# Notebook: a nanobody against a Clostridia EAL domain

The target is an EAL domain-containing protein from Clostridia, and the chain used here may be only one domain of it. EAL domains are best known for breaking down the bacterial signalling molecule cyclic di-GMP.

Target sequence: MPFNLKVGIYNKEGKFYLQYQPILDLESEEVIGAESLLEWKCLSLGEVSSSEFIPVVEEENYIGDLGFFVFEQSCRFLKRVKKLVPSFKININISPIQLLKI

The binder is a nanobody of 120 residues, numbered sequentially along the chain.

Starting nanobody: QVQLQESGGGLVQAGGSLRLSCAASGSFPGIFDDGWYRQAPGKQRELVAAIFTKGFKVYANSVKGRFTISRDNAANTVYLQMNSLKPEDTAVYYCNVEAIEKDDRFGEYWGQGTQVTVSS

Modelled complex:
Amino acid sequence: MPFNLKVGIYNKEGKFYLQYQPILDLESEEVIGAESLLEWKCLSLGEVSSSEFIPVVEEENYIGDLGFFVFEQSCRFLKRVKKLVPSFKININISPIQLLKI
Amino acid sequence: QVQLQESGGGLVQAGGSLRLSCAASGSFPGIFDDGWYRQAPGKQRELVAAIFTKGFKVYANSVKGRFTISRDNAANTVYLQMNSLKPEDTAVYYCNVEAIEKDDRFGEYWGQGTQVTVSS
Repeated sequence: MPFNLKVGIYNKEGKFYLQYQPILDLESEEVIGAESLLEWKCLSLGEVSSSEFIPVVEEENYIGDLGFFVFEQSCRFLKRVKKLVPSFKININISPIQLLKI
Repeated sequence: QVQLQESGGGLVQAGGSLRLSCAASGSFPGIFDDGWYRQAPGKQRELVAAIFTKGFKVYANSVKGRFTISRDNAANTVYLQMNSLKPEDTAVYYCNVEAIEKDDRFGEYWGQGTQVTVSS
């Protein structure tokens, strides 16, 4: 990990947010769900891949708070989408440690 | 902190088209999701269309194929293109933005609404 990445995360120089990858039904080609994807972006580094930032947040004991953020935002998204697509499902990418804290 | 202004409503004959705009101003802590709702007289406000990060879109079944939501990030504006309008589309249309504030609080912002009236 670059040293600047650790400093950026510690000093909250970026923002965590979710993106949602649609899941399509193969026959109808309609959207039936989504997978939540955690992202981190900062002004100095731009978009930083999860393969780079996840090890840092796990090492620094942020993973519990980040797991709660992912869960909460995914549930809010799902609540909004289910008003339009009642059967909509969401896949949440949470590590086993994050699941224990939820 | 976020202020939303809808425009583009009005009176139109059935089969016609309107384009609604929702311009956002003020400080944006992190803009993620935009939606259009509508409320007809005597009815509950209902979600009509939503657009999420990277352009993922969902629509109510009653408007699929007729309405299109889009976003212009440079202009901080969300649009609802409404084609093949029907009298049952008559409602006040509201735009809605959901965002995470700088202090990690959930923020939900609404416009004042724009009337759409579709006559037969």

The structures and outcomes below are all computed, not measured: they are plausible predictions from a structural model, and no experiment has checked them.

The site poses a mixed chemical problem. Part of it is greasy: target Pro22, Val31, Phe77, Val81, Leu84 and Phe88 offer carbon-rich surface. Around this lie positive charges, including target Lys15, Arg76, Arg80 and Lys83, with polar strand residues such as Gln19 close by. A binder has to bury oily side chains without stranding charges, and has to give the arginines and lysines suitable partners.

The starting nanobody tries to do both. Its CDR2 residues Phe52, Phe56 and Val58 cover greasy surface. In CDR3, Asn96 hydrogen-bonds to target Arg80, Glu98 forms a salt bridge with the same arginine, and Phe106 lies against target Arg76. In CDR1, the backbones of Pro29 and Asp34 hydrogen-bond to target Lys15 and Arg80. This design is the first incumbent.

## 1. D33G

The edit D33G removes an acidic side chain from CDR1. The mutant is about as good a predicted binder as the incumbent, which stays in place.

Binder Asp33 only grazes target Arg80, and the model does not place Gly33 reliably. Opposite charges should attract, but a contact this slight probably contributes little, which would explain why losing the acid costs nothing visible.

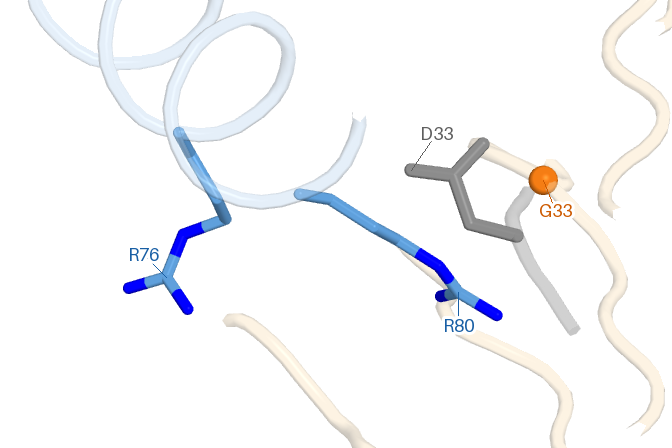
Close-up of D33G, with the old side chain in gray, the new one in orange, and target residues Arg76 and Arg80 in blue. In every panel, a dashed line is a polar contact in that particular model; some don't hold up in repeat predictions, and the text doesn't count them.

## 2. D33E, T53I and N96Q

Three edits arrive together: D33E in CDR1, T53I in CDR2 and N96Q in CDR3. The mutant is a poorer predicted binder, so none of them is carried forward.

Before the change, binder Asp33 touches target Arg80 lightly, Thr53 skims target Leu18, Gln19 and Tyr20, and Asn96 hydrogen-bonds to Arg80. None of the three replacements has a dependable modelled position. Glutamine keeps asparagine's amide on a longer chain, so a disturbed hydrogen bond is one possible cause, but the edits cannot be separated here.

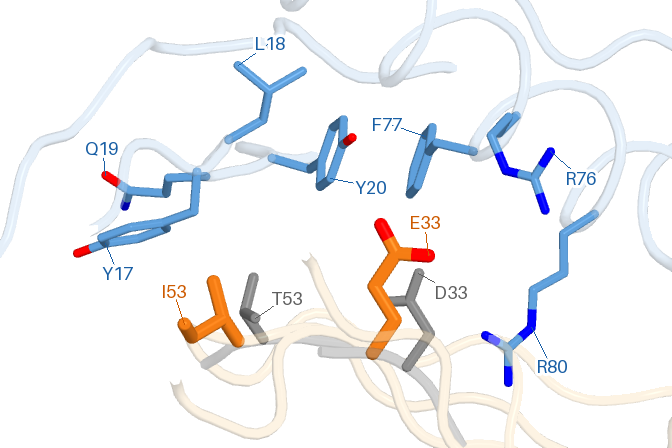
Close-up of T53I and D33E, with target residues Tyr17, Leu18, Gln19, Tyr20, Arg76, Phe77 and Arg80.

## 3. Y59T

Y59T swaps a large aromatic residue near the end of CDR2 for a small polar one. The prediction shows no clear difference from the incumbent, which is kept.

Binder Tyr59 meets target Leu84 only at its edge, and Thr59 is not placed with confidence. The ring apparently does little work here, so trimming it is tolerated.

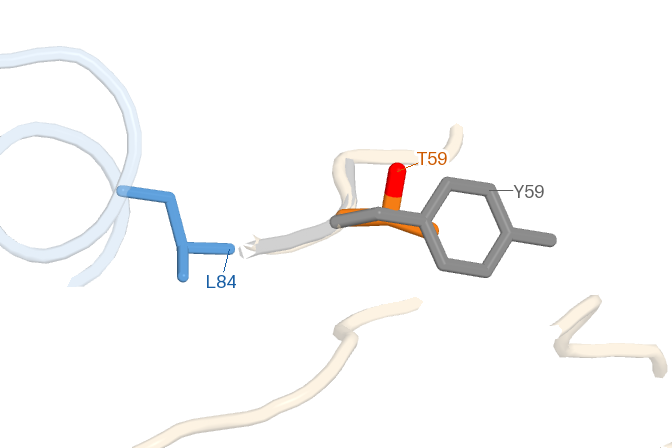
Close-up of Y59T, with target residue Leu84.

## 4. D33R, F56I and F106N

This mutant combines D33R in CDR1, F56I in CDR2 and F106N in CDR3. It is predicted to bind worse than the incumbent, and all three edits are dropped.

Binder Phe56 starts out against target Pro22, Val31, Phe77 and Phe88, while Phe106 covers target Arg76. Neither contact can be traced for the new residues, nor can one for Arg33. D33R also puts a positive charge near target Arg80, where repulsion is plausible. With two aromatic rings lost as well, the blame cannot be divided.

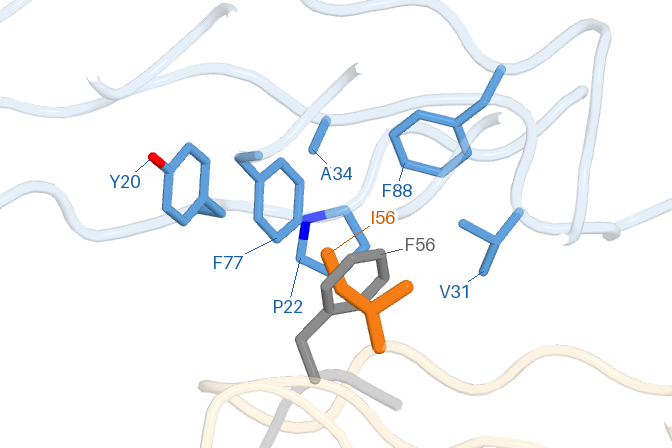
Close-up of F56I, with target residues Tyr20, Pro22, Val31, Ala34, Phe77 and Phe88.

## 5. T53L

T53L makes a polar CDR2 position greasy. The mutant ranks level with the incumbent as a predicted binder, and threonine stays.

Binder Thr53 has only glancing contact with target Leu18, Gln19 and Tyr20, and the pose of Leu53 is uncertain. The neighbourhood is part greasy and part polar, so extra oily surface may simply find no clear advantage.

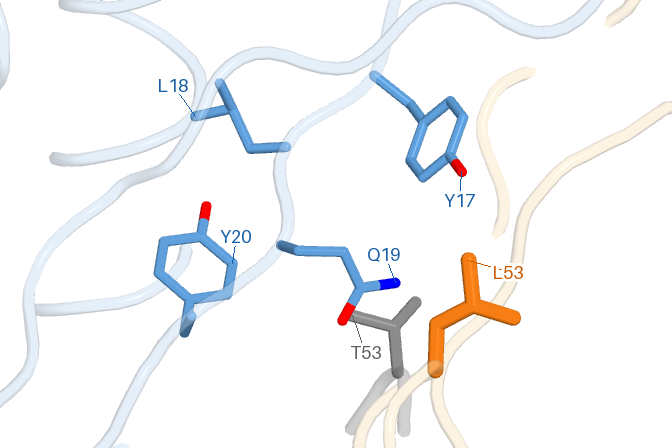
Close-up of T53L, with target residues Tyr17, Leu18, Gln19 and Tyr20.

## 6. F52S

F52S replaces a CDR2 aromatic ring with a small hydroxyl-bearing side chain. It makes a poorer predicted binder, and Phe52 remains in the incumbent.

Binder Phe52 rests against target Phe77 and Val81, both greasy. Ser52 has no reliable modelled contact to set against that. In this background, the likely cost is the loss of the ring's broad nonpolar surface.

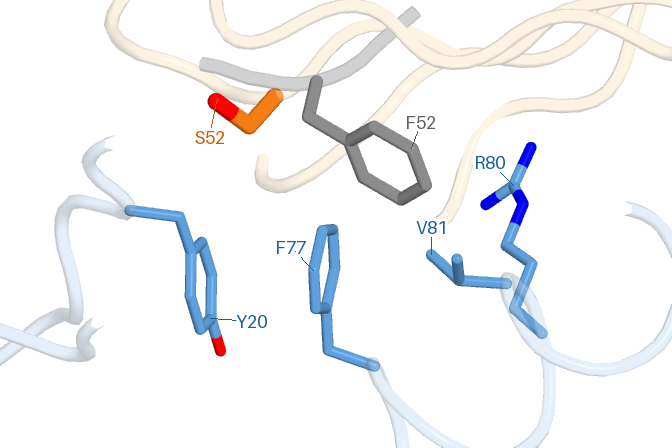
Close-up of F52S, with target residues Tyr20, Phe77, Arg80 and Val81.

## 7. D33S, V58W and E98P

D33S in CDR1, V58W in CDR2 and E98P in CDR3 are tested as a set. The mutant is predicted to bind worse, and the incumbent is unchanged.

Binder Val58 sits on target Leu84, and Glu98 both covers target Arg80 and forms a salt bridge with it. None of the new side chains is placed confidently. Proline carries no charge, so it cannot replace that salt bridge. This may contribute, but the bulky tryptophan and the loss of Asp33 are tested at the same time.

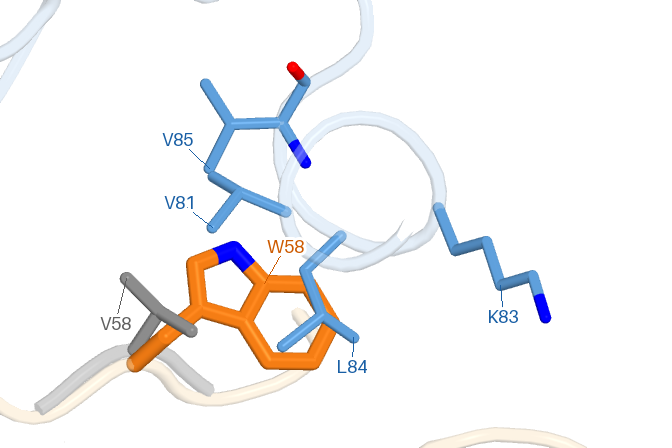
Close-up of V58W, laid onto the earlier design's pose, with target residues Val81, Lys83, Leu84 and Val85.

## 8. G35E

G35E adds an acidic side chain to CDR1 where there was none. The result is a tie in the predictions, and Gly35 is retained.

Binder Gly35 lies at the margin of target Arg80. An acid near an arginine could in principle form a salt bridge, but the model shows no dependable contact for Glu35. The contacts do not explain more than that.

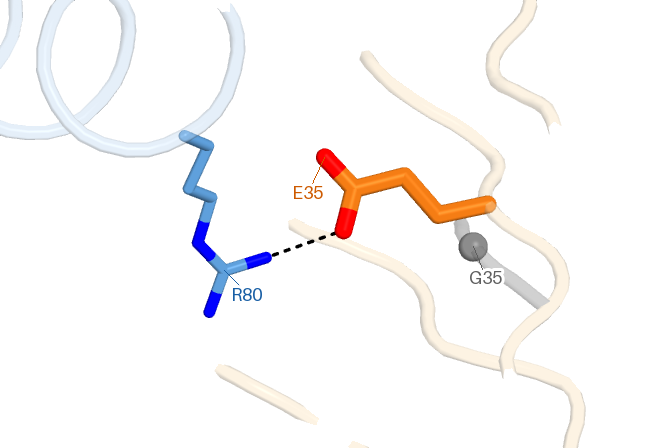
Close-up of G35E, with target residue Arg80.

## 9. V58L

V58L lengthens a greasy CDR2 side chain without changing its character. The mutant is a better predicted binder and becomes the incumbent, so Leu58 is carried forward.

Binder Val58 touches target Leu84. Leu58 instead lies against target Val31, Val81 and Phe88. A larger nonpolar side chain among nonpolar neighbours is a reasonable explanation for the gain. There are changes elsewhere too: binder Ile31 now rests on target Lys15, and the backbone of binder Glu101 hydrogen-bonds to the same lysine.

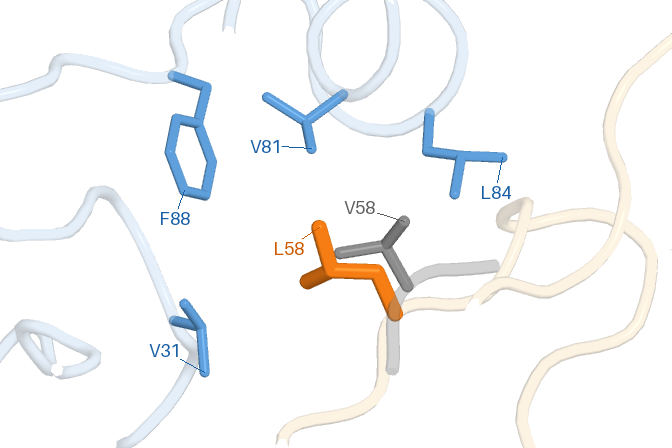
Close-up of V58L, with target residues Val31, Val81, Leu84 and Phe88.

## 10. F106Y

F106Y, made on the Leu58 background, adds a hydroxyl to a CDR3 ring. It neither improves nor harms predicted binding, and Phe106 stays.

Both the old phenylalanine and the new tyrosine lie against target Arg76. The shared aromatic ring probably supplies most of what matters, with the hydroxyl finding no evident partner.

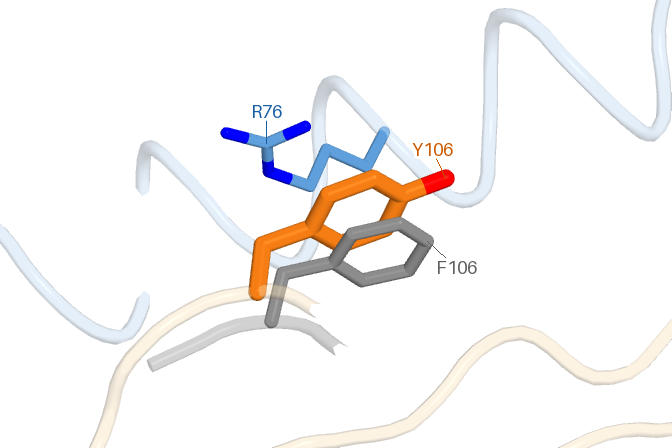
Close-up of F106Y, with target residue Arg76.

## 11. I31Y, T53E and Y59K

I31Y in CDR1 is joined by T53E and Y59K in CDR2. The combined mutant is predicted to bind worse than the incumbent, and nothing is carried forward.

In the incumbent, binder Ile31 contacts target Lys15 and Tyr17, Thr53 lies on target Gln19, and Tyr59 just reaches target Leu84. The model gives no trustworthy placement for any replacement. Disturbing the Ile31 and Thr53 contacts may be costly, but the set does not show which edit matters.

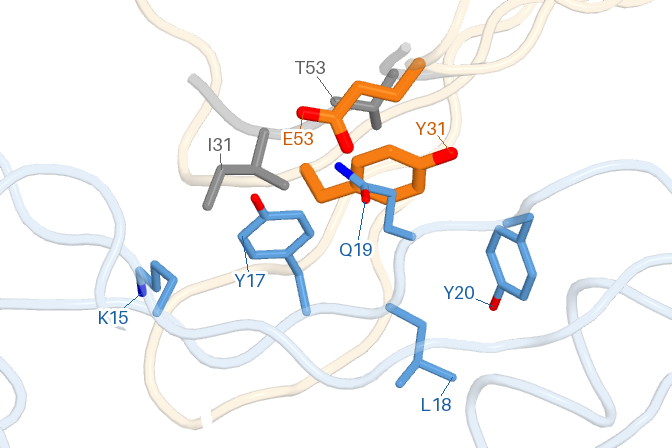
Close-up of I31Y and T53E, with target residues Lys15, Tyr17, Leu18, Gln19 and Tyr20.

## 12. L58F

L58F keeps CDR2 position 58 greasy but exchanges a branched chain for a ring. The mutant is a poorer predicted binder, leaving Leu58 in the incumbent.

Binder Leu58 nestles against target Val31, Val81 and Phe88, whereas Phe58 has no settled modelled pose. Since both residues are nonpolar, size is the likelier problem: the ring may be too bulky for the space leucine fills.

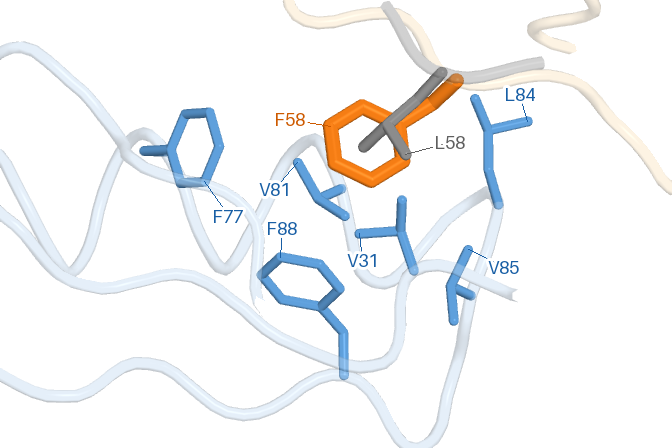
Close-up of L58F, with target residues Val31, Phe77, Val81, Leu84, Val85 and Phe88.

## 13. F56L

F56L puts a smaller greasy side chain in place of a CDR2 ring. This mutant is predicted to bind better. It becomes the incumbent, now carrying both Leu56 and Leu58.

Binder Phe56 spans target Pro22, Val31, Phe77 and Phe88, while Leu56 is modelled against Pro22 and Phe77 only. Direct contact at this position therefore does not explain the gain. Leucine does stay nonpolar, as the surroundings seem to require, and binder Ile100 in CDR3 newly meets target Tyr17.

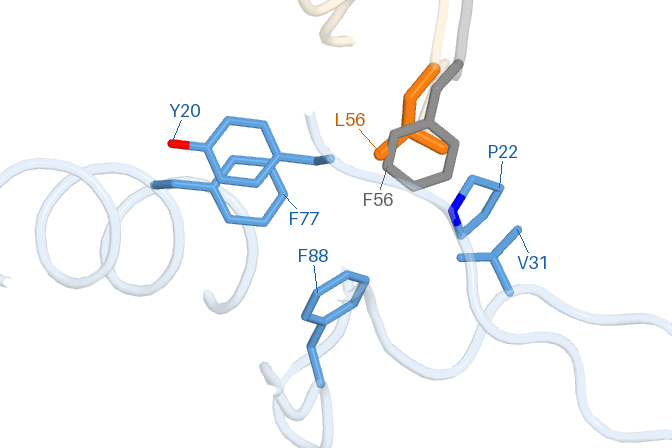
Close-up of F56L, with target residues Tyr20, Pro22, Val31, Phe77 and Phe88.

## 14. F106Y

F106Y returns, now alongside Leu56 and Leu58. Again the predictions separate the mutant from the incumbent by nothing meaningful, and phenylalanine is kept.

Target Arg76 is the neighbour before and after the edit. As before, the ring seems sufficient and the added hydroxyl brings no visible benefit.

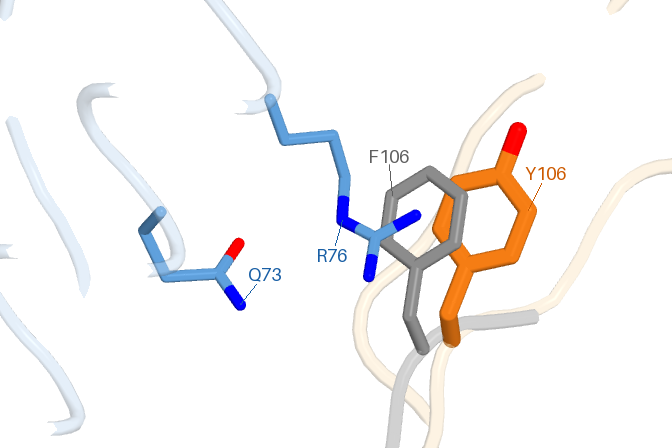
Close-up of F106Y, with target residues Gln73 and Arg76.

## 15. L58R

L58R places a long, positively charged side chain at the CDR2 position held by leucine. The mutant is a far poorer predicted binder, and the incumbent stands.

Binder Leu58 occupies greasy surroundings formed by target Val31, Val81 and Phe88. No reliable contact is modelled for Arg58. Burying a charge among nonpolar side chains is unfavourable, which plausibly accounts for much of this large loss.

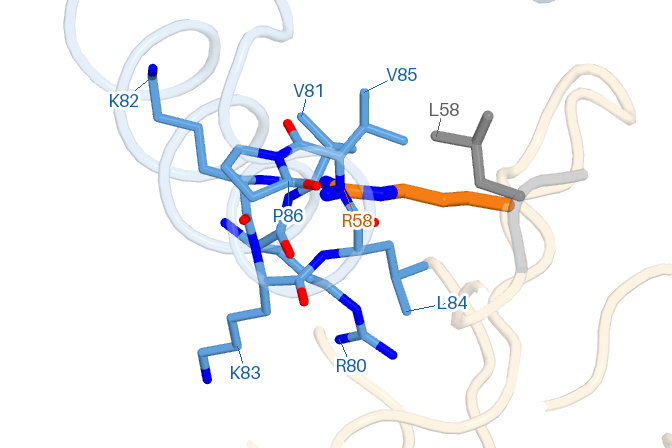
Close-up of L58R, laid onto the earlier design's pose, with target residues Arg80, Val81, Lys82, Lys83, Leu84, Val85 and Pro86.

## 16. N96G

N96G strips the side chain from a CDR3 position. The mutant is predicted to bind far worse, so Asn96 is retained.

Binder Asn96 hydrogen-bonds to target Arg80, and Gly96 merely brushes that residue. Glycine has no side chain with which to replace the bond, a likely part of the cost. Other contacts disappear as well: binder Leu47 leaves target Lys83, and the salt bridge between binder Lys64 and target Glu30 is lost.

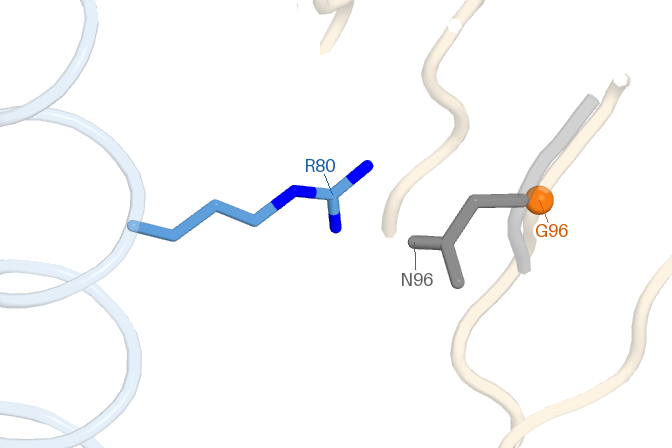
Close-up of N96G, with target residue Arg80.

## 17. F52L

F52L keeps CDR2 position 52 nonpolar but removes its ring. The mutant is a far worse predicted binder than the incumbent, which does not change.

Binder Phe52 lies on target Phe77 and Val81, and Leu52 cannot be placed there with confidence. Loss of aromatic surface is a possible reason, though the contacts do not explain why the drop is so large.

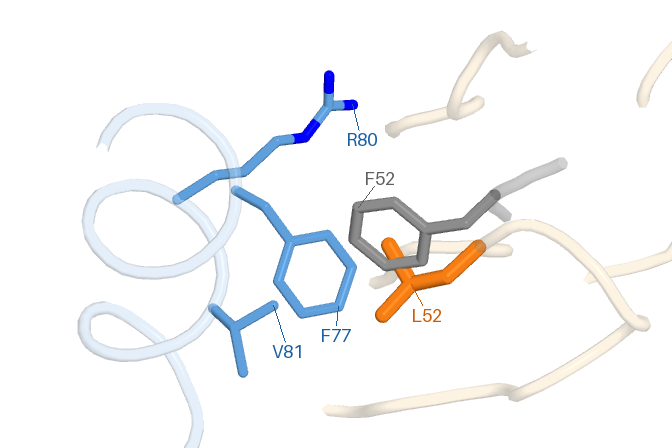
Close-up of F52L, with target residues Phe77, Arg80 and Val81.

## 18. F52S, K54G and I100P

F52S and K54G in CDR2 are combined with I100P in CDR3. The mutant is a better predicted binder and replaces the incumbent, with all three edits carried forward.

Binder Ser52 keeps contact with target Phe77 but not Val81. Lys54 gives up its contacts with target Tyr17 and Gln19 and its salt bridge with target Glu47, leaving Gly54 at the edge of Gln19. Pro100 moves from target Tyr17 to target Lys15. Elsewhere, the backbone of binder Pro29 hydrogen-bonds to target Lys41, and binder Ile31 rests on that lysine. These new contacts may offset the losses, but the gain belongs to the set and cannot be assigned to one edit.

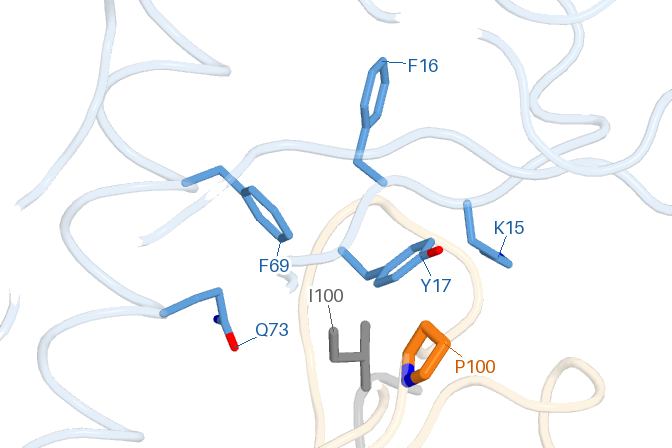
Close-up of I100P, with target residues Lys15, Phe16, Tyr17, Phe69 and Gln73.

## The final design

The last incumbent is the overall best. It carries F52S, K54G, F56L, V58L and I100P, and is a far better predicted binder than the starting nanobody. Its modelled interface deserves moderate confidence.

Final nanobody: QVQLQESGGGLVQAGGSLRLSCAASGSFPGIFDDGWYRQAPGKQRELVAAISTGGLKLYANSVKGRFTISRDNAANTVYLQMNSLKPEDTAVYYCNVEAPEKDDRFGEYWGQGTQVTVSS

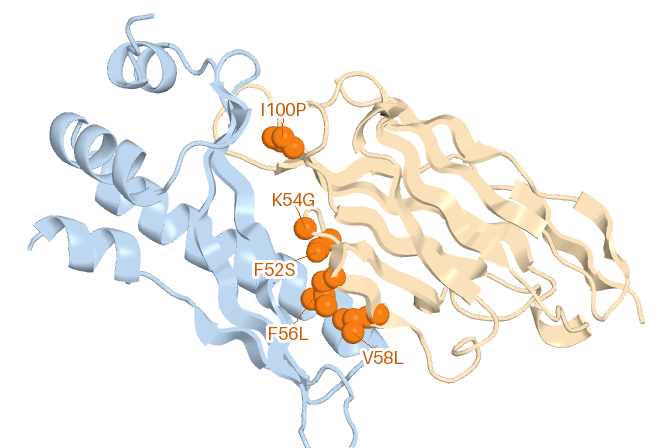
The whole final complex, with the target in pale blue, the binder in pale orange, and the side chains that differ from the start as orange spheres.

## What this target wants from a binder

The predictions favor a compact, greasy CDR2. Position 58 gives the clearest lesson: leucine beats valine, phenylalanine does worse than leucine, and arginine does far worse. Tryptophan also appears in a losing set. A medium-sized nonpolar side chain is the one to choose beside target Val31, Val81 and Phe88, avoiding charge and excess bulk. At position 56, leucine is favored over phenylalanine near target Pro22 and Phe77. Isoleucine is unresolved because it was tested only alongside other edits.

Position 52 depends on its context. Replacing phenylalanine alone is unfavorable, with serine in the starting background and with leucine later, yet serine belongs to the best combination. It is safest to treat Ser52, Gly54 and Pro100 as a package.

Target Arg80 favors a polar partner at binder position 96. Asparagine is the supported choice, and glycine is one to avoid. Glu98 supplies a fitting negative charge, and the final model pairs it with both target Arg76 and Arg80. Its loss was tested only within a set, so its separate value remains open. At position 106, an aromatic ring suits the surface near target Arg76, with phenylalanine and tyrosine about equal.

In CDR1, the final model places Phe28, Pro29 and Ile31 around target Lys15, Tyr17, Lys41, Cys42 and Leu43, which makes this region worth preserving. Single edits at positions 33, 35, 53 and 59 change little, so those positions look more forgiving, though not open to every substitution. Overall, the predictions favor modest nonpolar side chains over the greasy surface, with polar or acidic partners kept for the arginines.